Mutating a minibinder against ferrous iron transport protein A

The target was ferrous iron transport protein A from Betaproteobacteria.

Target sequence: MKQTDFTLTLEHMPLRKPCFVQAVQAPSHSPEWLRWLEEIGFIAGEQVMLVARGMPGSDPLVVRVGTSTFALRRAEAACVKVSMAPPGVTQ

Starting binder sequence: PPLSKYGNIGRMPPDDLRDQARRFAEAFAGEAYQGEMEAVKEIFRSFSPSLQKEFIKQLKIYIKNVYKKYKNDPEYAKKMKKAAKELLKFAESQ

Predicted structure:
Amino acid sequence: MKQTDFTLTLEHMPLRKPCFVQAVQAPSHSPEWLRWLEEIGFIAGEQVMLVARGMPGSDPLVVRVGTSTFALRRAEAACVKVSMAPPGVTQ
Amino acid sequence: PPLSKYGNIGRMPPDDLRDQARRFAEAFAGEAYQGEMEAVKEIFRSFSPSLQKEFIKQLKIYIKNVYKKYKNDPEYAKKMKKAAKELLKFAESQ
């Protein structure tokens, strides 16, 4: 089901488990996060993976997007909706 | 890659090299403590020279403040400090 592709966010992924960006959804009080996250590579179809977590509280989160690596706050990572399959792929 | 993408230099919200370096130092101290030191070293090697320099600065600040950060668990703070110092020694040798 296509709707289940939006049940996971990057914030909640296990470390070192590759997944794919489905969408970026910024909160209303920080709409600029959409543009910023897209500009650094979080666009539909891009492969992403958590590679490190801060302790305690899993903040910040170090993520790989494509060939680049960034350190996101949890709230920023929560904006990135992910799935285990590329967008539009069904089995 | 997207045209707006920075390589290894974090152009990130809020577009601050110092903020990215601080975030990396916090995350990597934890990963080094958890036995992922070699993975952390590999990522550090991929940083630009300016990010490497700022990361070292921020890791020193992290180490200075580690007991304040984990004031409710000084045994944990001690272990985190040890891992962060090992990471710092590696980073400064590069």
């Amino acid at each position: 089901m296509k709707q289940t592709d939006f049940t996971l966010t990057l914030e909640h992924m296990p470390l070192r488990k590759p997944c794919f960006v489905q969408a970026v959804q910024a909160p209303s009080h920080s709409p600029e996060w959409l543009r910023w996250l897209e500009e650094i590579g979080f666009i539909a179809g891009e492969q992403v993976m958590l590679v490190a977590r801060g302790m305690p509280g899993s903040d910040p989160l170090v993520v790989r997007v494509g060939t680049s690596t960034f350190a996101l706050r949890r709230a920023e990572a929560a904006c990135v909706k992910v799935s285990m399959a590329p967008p539009g792929v069904t089995q | 890659p997207p045209l707006s993408k920075y390589g290894n230099i974090g152009r990130m919200p809020p577009d601050d090299l110092r903020d990215q370096a601080r975030r990396f130092a916090e995350a990597f101290a934890g990963e080094a403590y958890q036995g992922e030191m070699e993975a952390v070293k590999e990522i550090f090697r991929s940083f630009s020279p300016s990010l490497q320099k700022e990361f070292i600065k921020q890791l020193k600040i992290y180490i200075k403040n580690v007991y304040k950060k984990y004031k409710n668990d000084p045994e944990y703070a001690k272990k985190m400090k040890k891992a962060a110092k090992e990471l710092l020694k590696f980073a400064e040798s590069q």

All structures and changes in binding described here were predicted by computation, not measured.

The first mutant changed the binder's glutamate 31 to tryptophan and tyrosine 76 to isoleucine. Glu31, in helix 1, had rested on target Ala52 and hydrogen-bonded to the Arg53 backbone, while Tyr76, in helix 4, had grazed target Met55. Predicted affinity was about the same, and the starting design was kept. Trp31 lay against target Val51 and Ala52 without the hydrogen bond, and Ile76 made no lasting contact. The binder shifted, and its gains and losses may have cancelled out.

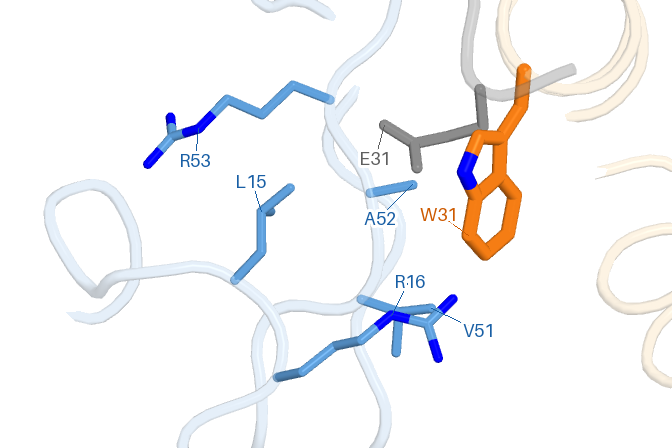
Glutamate 31 to tryptophan, with the old side chain gray, the new one orange, and target residues including Val51, Ala52 and Arg53 blue. Dashes in these pictures mark polar contacts in a single prediction; the text counts only contacts that most of the models share.

Two loop mutations came next, lysine 5 to proline and methionine 12 to phenylalanine. Lys5 had brushed target Glu39, and Met12 had leaned on target Trp36. The predicted effect was neutral, and neither was retained. In a shifted pose, Phe12 reached target Ile40 as well as Trp36, while Pro5 had no steady partner.

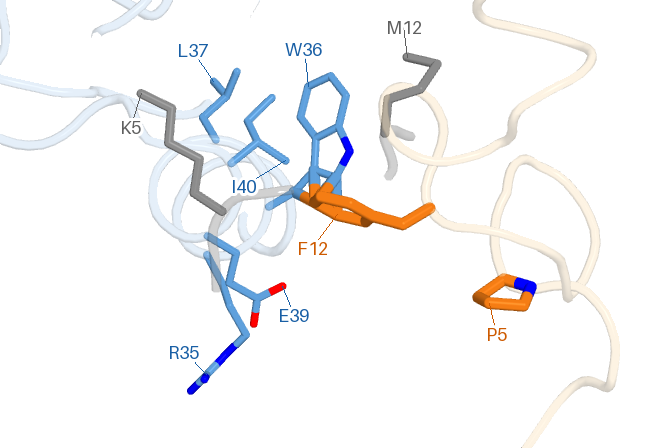
Methionine 12 to phenylalanine and lysine 5 to proline near target Trp36, Glu39 and Ile40, with the old binder overlaid on the new pose.

In helix 1, phenylalanine 24 to tyrosine was paired with alanine 27 to glycine. Phe24 had covered target Val62, Thr69, Phe70 and Ala71, and Ala27 had lightly touched target Arg53, Gly54, Pro60 and Val62. The mutant ranked far lower and was dropped. It could not be placed reliably on the target. Burying a hydroxyl may have been costly, or glycine may have loosened the helix.

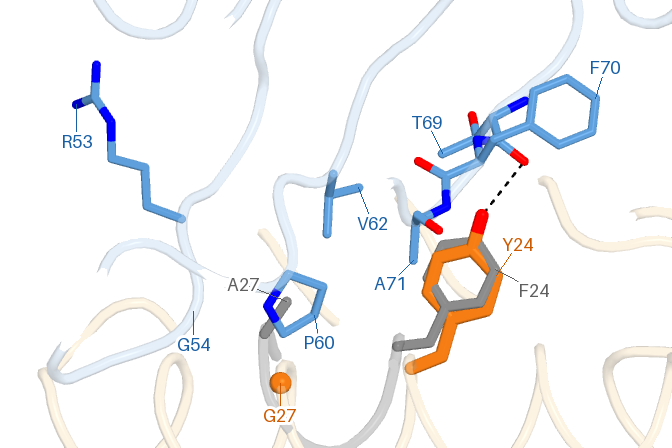
Phenylalanine 24 to tyrosine and alanine 27 to glycine, with target Pro60, Val62, Thr69 and Phe70.

Lysine 5 to histidine altered only the loop residue that had brushed target Glu39. Predicted binding hardly changed, so lysine stayed. The pose moved and His5 found no regular partner, suggesting that this position contributed little at that stage.

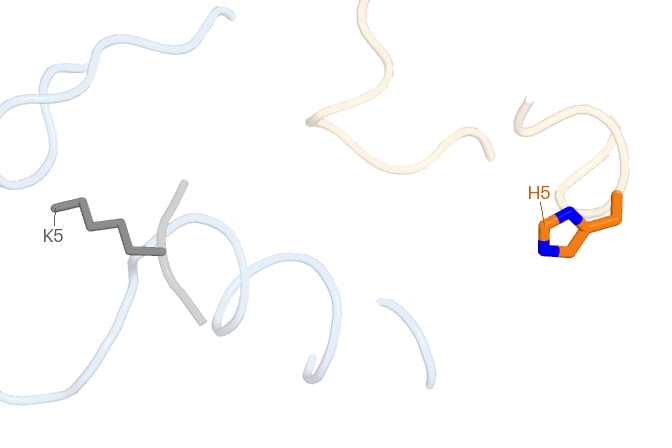
Lysine 5 to histidine, with the old binder overlaid on the new pose and no target residue near enough to draw.

Isoleucine 9 to histidine was combined with tyrosine 76 to phenylalanine. Ile9, in a loop, had made no consistent contact, and Tyr76 had just reached target Met55. Predicted affinity was much higher, making this the best design so far. The binder resettled with Phe76 against target Met55 and Pro56, and binder Tyr33 also met Met55. A ring without a hydroxyl plausibly suited these nonpolar loop residues. His9 made no steady contact, but a contribution from it could not be excluded.

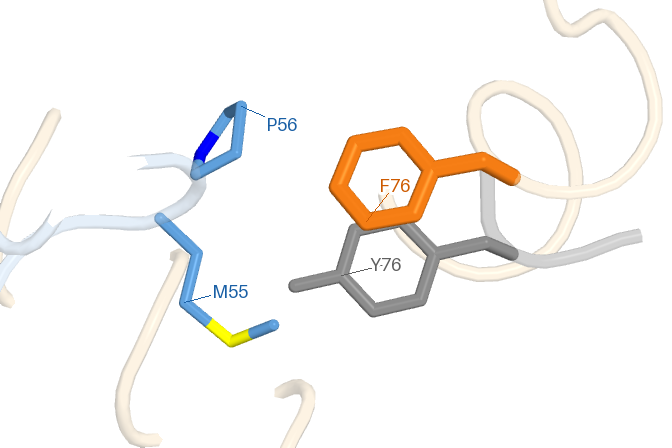
Tyrosine 76 to phenylalanine beside target Met55 and Pro56.

On that background came glutamine 34 to phenylalanine, in helix 1, and tyrosine 70 to phenylalanine, in a loop. Gln34 had lain against target Met55, while Tyr70 had hydrogen-bonded to that residue's backbone and rested on Pro56. The pair was predicted to impair binding and was discarded. Both new rings preserved the packing, but Phe70 lacked the hydroxyl needed for the hydrogen bond, a likely cause of the decline.

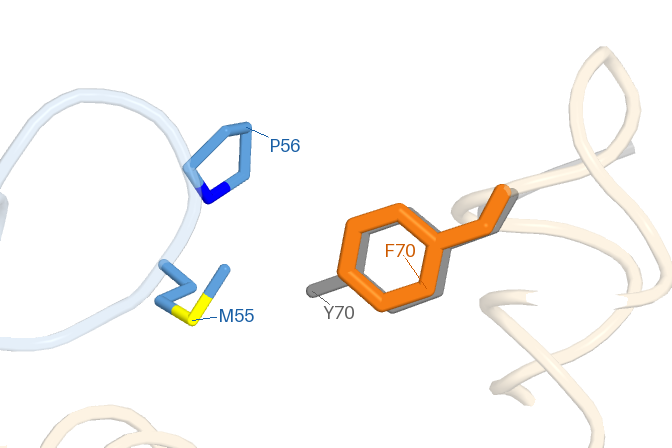
Tyrosine 70 to phenylalanine beside target Met55 and Pro56.

Serine 4 to valine replaced a loop residue that had skimmed target Trp36. The mutant ranked about level with the best design so far and was not adopted. Val4 held no lasting contact, so its nonpolar surface apparently went unused.

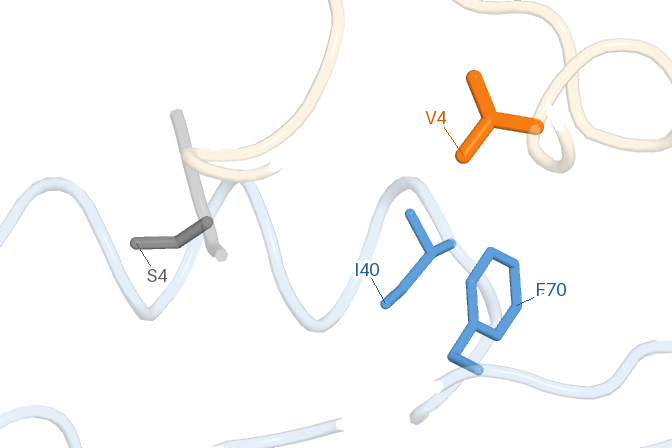
Serine 4 to valine near target Ile40 and Phe70, with the old binder overlaid on the new pose.

Another mutant carried alanine 27 to leucine and glutamine 34 to glutamate. Ala27 had sat just within reach of target Arg53, Gly54, Pro60 and Val62, and Gln34 against target Met55. By the model, it was far less likely to bind, and it was set aside. No dependable pose emerged. Leucine may have crowded a tight space, and glutamate may have put an unfavorable charge beside the methionine.

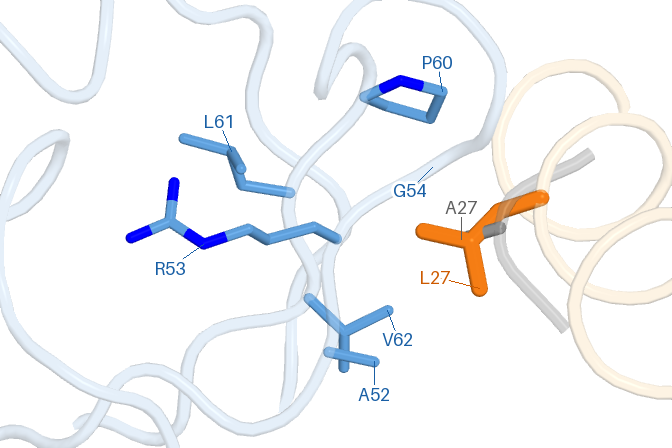
Alanine 27 to leucine among target Arg53, Gly54, Pro60 and Val62.

Glutamate 31 to alanine was tried with alanine 39 to isoleucine. Glu31 had engaged target Ala52 and the Arg53 backbone, and Ala39, in helix 2, had grazed target Arg16. The predicted effect was positive, and both were carried forward. Ala31 only brushed target Ala52 and Arg53, as Ile39 did Val51. However, the binder moved, seating its Ala27 on target Pro60 and letting its Gln34 hydrogen-bond to the Arg53 backbone. The benefit may have come from this repositioning, though neither mutation was tested alone.

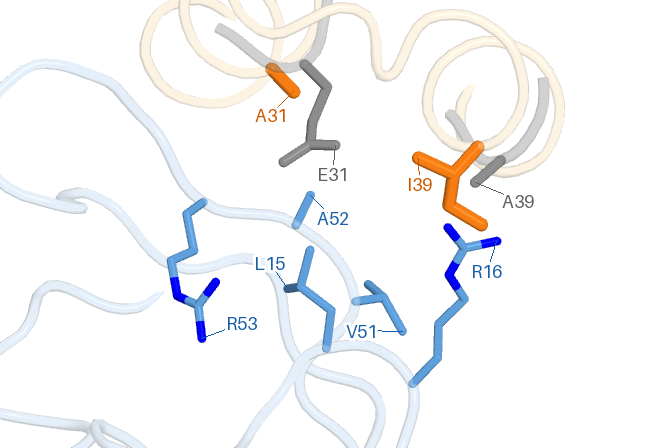
Glutamate 31 to alanine and alanine 39 to isoleucine, with target Arg16, Val51, Ala52 and Arg53.

Alanine 27 to leucine was then joined by isoleucine 39 to proline. Ala27 had rested on target Pro60, and Ile39 had skimmed target Val51. Predicted affinity fell sharply, and neither was kept. Leu27 contacted target Gly54, Pro60 and Val62, but in the altered pose binder Glu26 left Pro60, binder Phe28 left Val62, and binder Gln34 lose its hydrogen bond. Leucine probably wedged helix 1 away, while proline may have distorted helix 2.

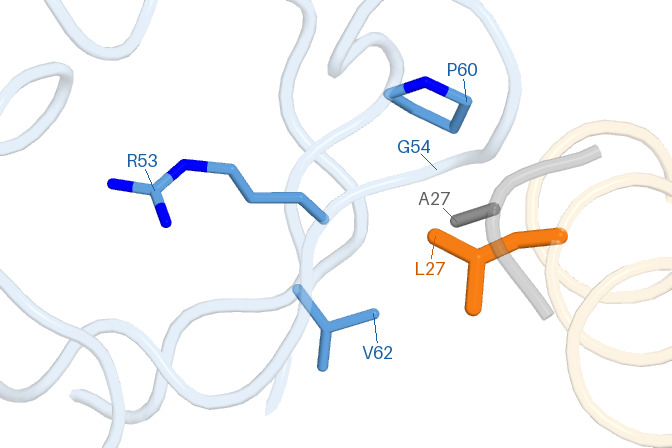
Alanine 27 to leucine, with target Arg53, Gly54, Pro60 and Val62.

Arginine 23 to tyrosine and phenylalanine 24 to valine changed neighbors in helix 1. Arg23 had lain along target Pro60, Ala71 and the like-charged Arg73, hydrogen-bonding to the Ala71 backbone and forming a salt bridge with Glu76. Phe24 had covered target Val62 and Thr69 through Ala71. The predicted effect was strongly negative, and the mutant was rejected. No reliable structure was obtained, but tyrosine could not have formed the salt bridge, and valine probably filled too little space.

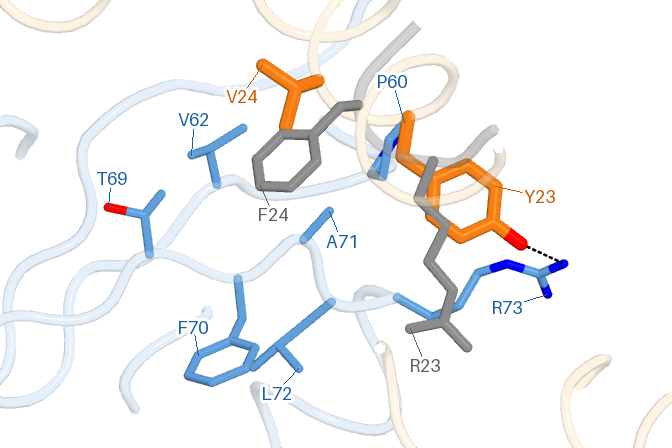
Arginine 23 to tyrosine and phenylalanine 24 to valine, with target Pro60, Val62, Phe70, Ala71 and Arg73.

Farther along that helix, glycine 30 to glutamine accompanied alanine 31 to glutamate. Gly30 had made glancing contact with target Arg53, Gly54 and Met55, and Ala31 with target Ala52 and Arg53. This mutant ranked far below the best design so far, which stood. Gln30 lay on target Met55 and hydrogen-bonded to its backbone, and Glu31 met Ala52. Yet the binder shifted, and its Glu26, Tyr33 and Gln34 lost contacts, suggesting that the longer side chains disturbed a close fit.

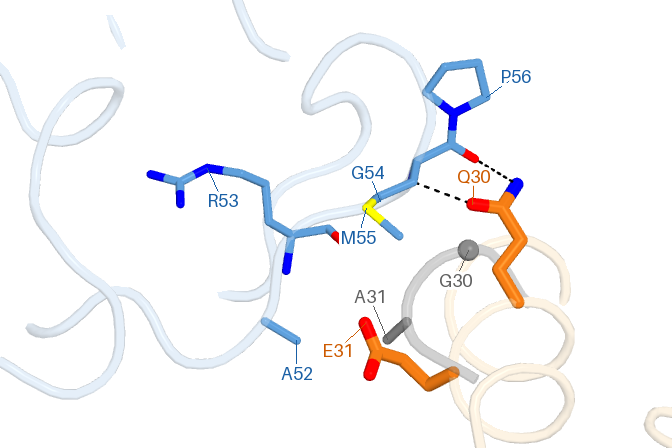
Glycine 30 to glutamine and alanine 31 to glutamate beside target Ala52 through Pro56.

Arginine 11 to asparagine, in a loop, and tyrosine 62 to leucine, in helix 3, replaced residues with no steady hold on the target in the best design so far. Predicted affinity was essentially unchanged, and both were left behind. Neither new residue engaged the target, although binder His9 settled on target Phe70.

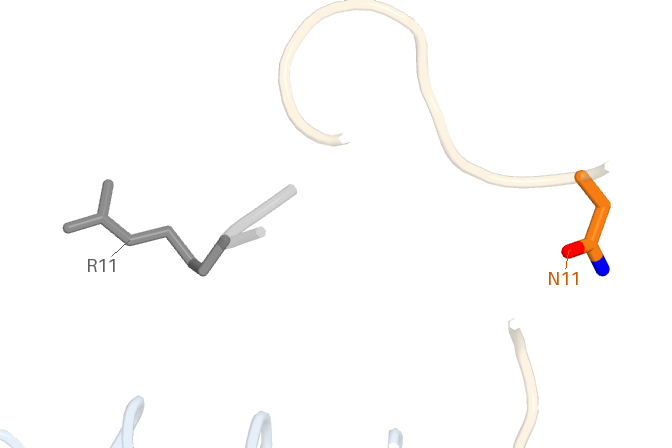
Arginine 11 to asparagine, with the old binder overlaid on the new pose and no target residue close enough to show.

Asparagine 8 to tyrosine was tested with alanine 27 to leucine. The loop residue Asn8 had lacked a regular partner, whereas Ala27 had sat on target Pro60. The mutations were predicted to impair binding severely and were dropped. Tyr8 made no lasting contact. Leu27 again met target Gly54, Pro60 and Val62 as the binder shifted and its Glu26, Phe28 and Gln34 lost contacts. Seeing the same losses with a different companion mutation pointed to leucine's bulk as the likely cause.

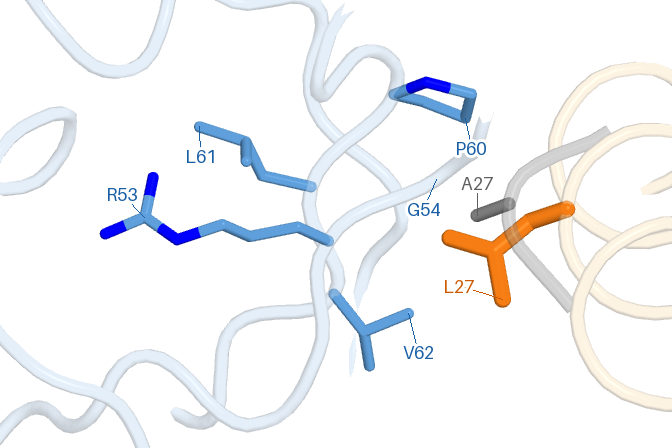
Alanine 27 to leucine near target Gly54, Pro60, Leu61 and Val62.

Arginine 11 to alanine came with phenylalanine 28 to tyrosine. Arg11 had made no consistent contact, and Phe28, in helix 1, had pressed on target Val62. The model judged binding much less likely, so neither was retained. The pose changed, with Ala11 grazing target Trp36 and Tyr28 still on Val62. These contacts did not explain so large a drop, though a hydroxyl may have been unwelcome in nonpolar surroundings.

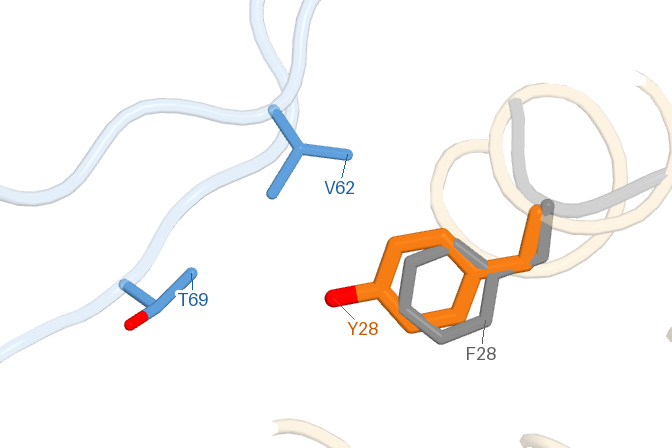
Phenylalanine 28 to tyrosine beside target Val62 and Thr69.

Aspartate 15 to arginine and glutamate 26 to phenylalanine replaced two acidic residues of helix 1. Asp15 had had no steady partner, and Glu26 had leaned on target Pro60. Predicted affinity was lower, and the pair was discarded. In a shifted pose, Arg15 lay on target Glu39 and Ile40 and formed a salt bridge with Glu39, while Phe26 stayed on Pro60. The contacts left the decline unexplained, although removing a negative charge near target Arg73 may have mattered.

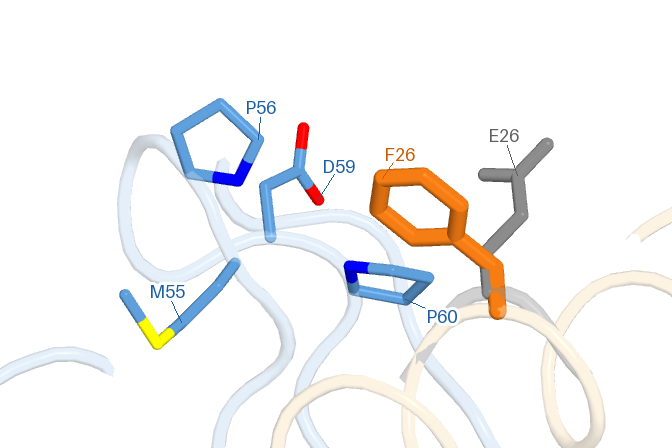
Glutamate 26 to phenylalanine, with target Met55, Pro56, Asp59 and Pro60.

Aspartate 16 to valine changed a residue early in helix 1 that had made no lasting contact. It was predicted to improve binding and gave a new best design so far. Val16 rested on target Trp36, and binder Lys5 settled against target Glu39, adding a salt bridge and a hydrogen bond between their backbones. A nonpolar side chain probably suited the tryptophan ring better than a carboxylate and may have helped seat the nearby binder loop.

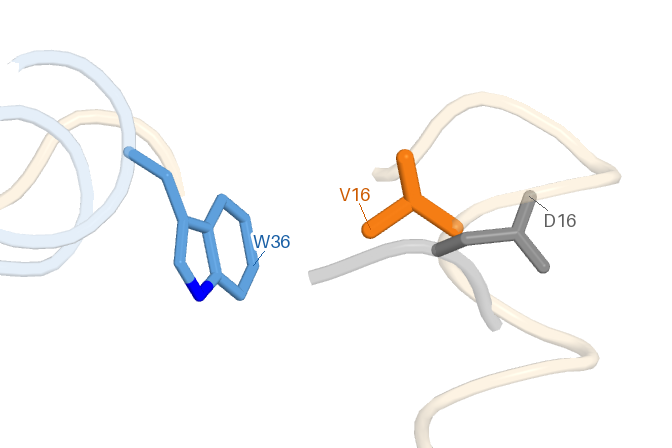
Aspartate 16 to valine beside target Trp36.

Phenylalanine 24 to valine was made on its own, removing the ring that had covered target Val62, Thr69, Phe70 and Ala71. The mutant ranked lower, so phenylalanine stayed. Val24 only just reached Ala71, while binder Tyr6 lost target Phe70 and binder Ile43 lost target Thr69. Binder Phe28, Ala31 and Phe47 gained contacts, but these apparently could not replace a broad ring lying across the target's strands.

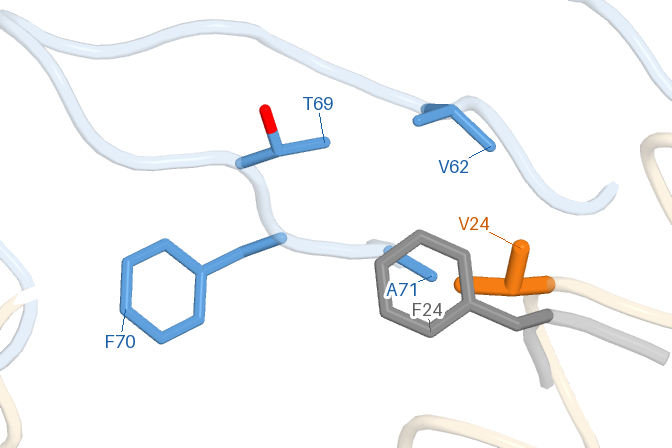
Phenylalanine 24 to valine, with target Val62, Thr69, Phe70 and Ala71.

The best design overall combined isoleucine 9 to histidine, aspartate 16 to valine, glutamate 31 to alanine, alanine 39 to isoleucine and tyrosine 76 to phenylalanine. Its predicted affinity was far higher than that of the start, and its interface was modelled with confidence.

Final binder sequence: PPLSKYGNHGRMPPDVLRDQARRFAEAFAGAAYQGEMEIVKEIFRSFSPSLQKEFIKQLKIYIKNVYKKYKNDPEFAKKMKKAAKELLKFAESQ

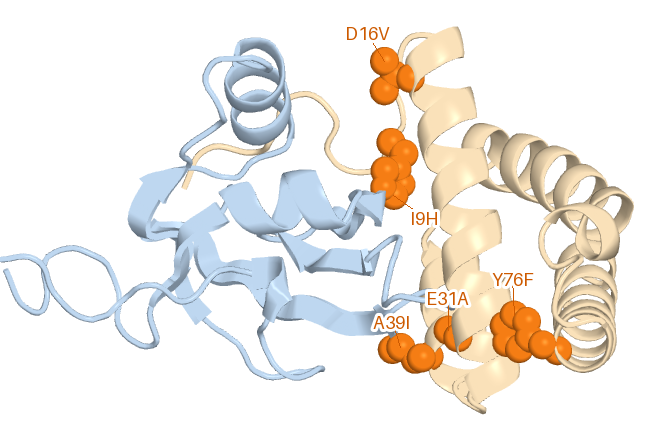
The whole final complex, with the target pale blue, the binder pale orange and the side chains that differ from the start as orange spheres.

The predictions favored a binder with helix 1 laid closely across the target's strands. Phenylalanines at binder positions 24 and 28 covered the patch around target Val62. Beside them, binder Gln20 and Arg23 hydrogen-bonded to the backbone of target Ala71, and binder Arg23 and Glu26 formed salt bridges with target Glu76 and Arg73, respectively. Small residues, as in binder Ala27, Gly30 and Ala31, appeared to allow the close approach.

On one flank, the target's Met55 and Pro56 loop was best served in the models by packing from binder Tyr33, Phe76 and Met80, with binder Tyr70 and Gln34 hydrogen-bonding to the nearby target backbone. On the other, the predictions favored nonpolar Val16 against target Trp36, accompanied by binder Lys5 on target Glu39 and binder Tyr6, His9 and Met12 on target Phe70.

The clearest things to avoid, by the model, were shrinking binder Phe24 to valine and putting a bulky leucine at position 27. Paired mutations also argued, less directly, against tyrosine at 24 or 28, glycine at 27, long side chains at 30 and 31 together, proline at 39, and giving up the charges of Arg23 and Glu26 or the hydroxyl of Tyr70.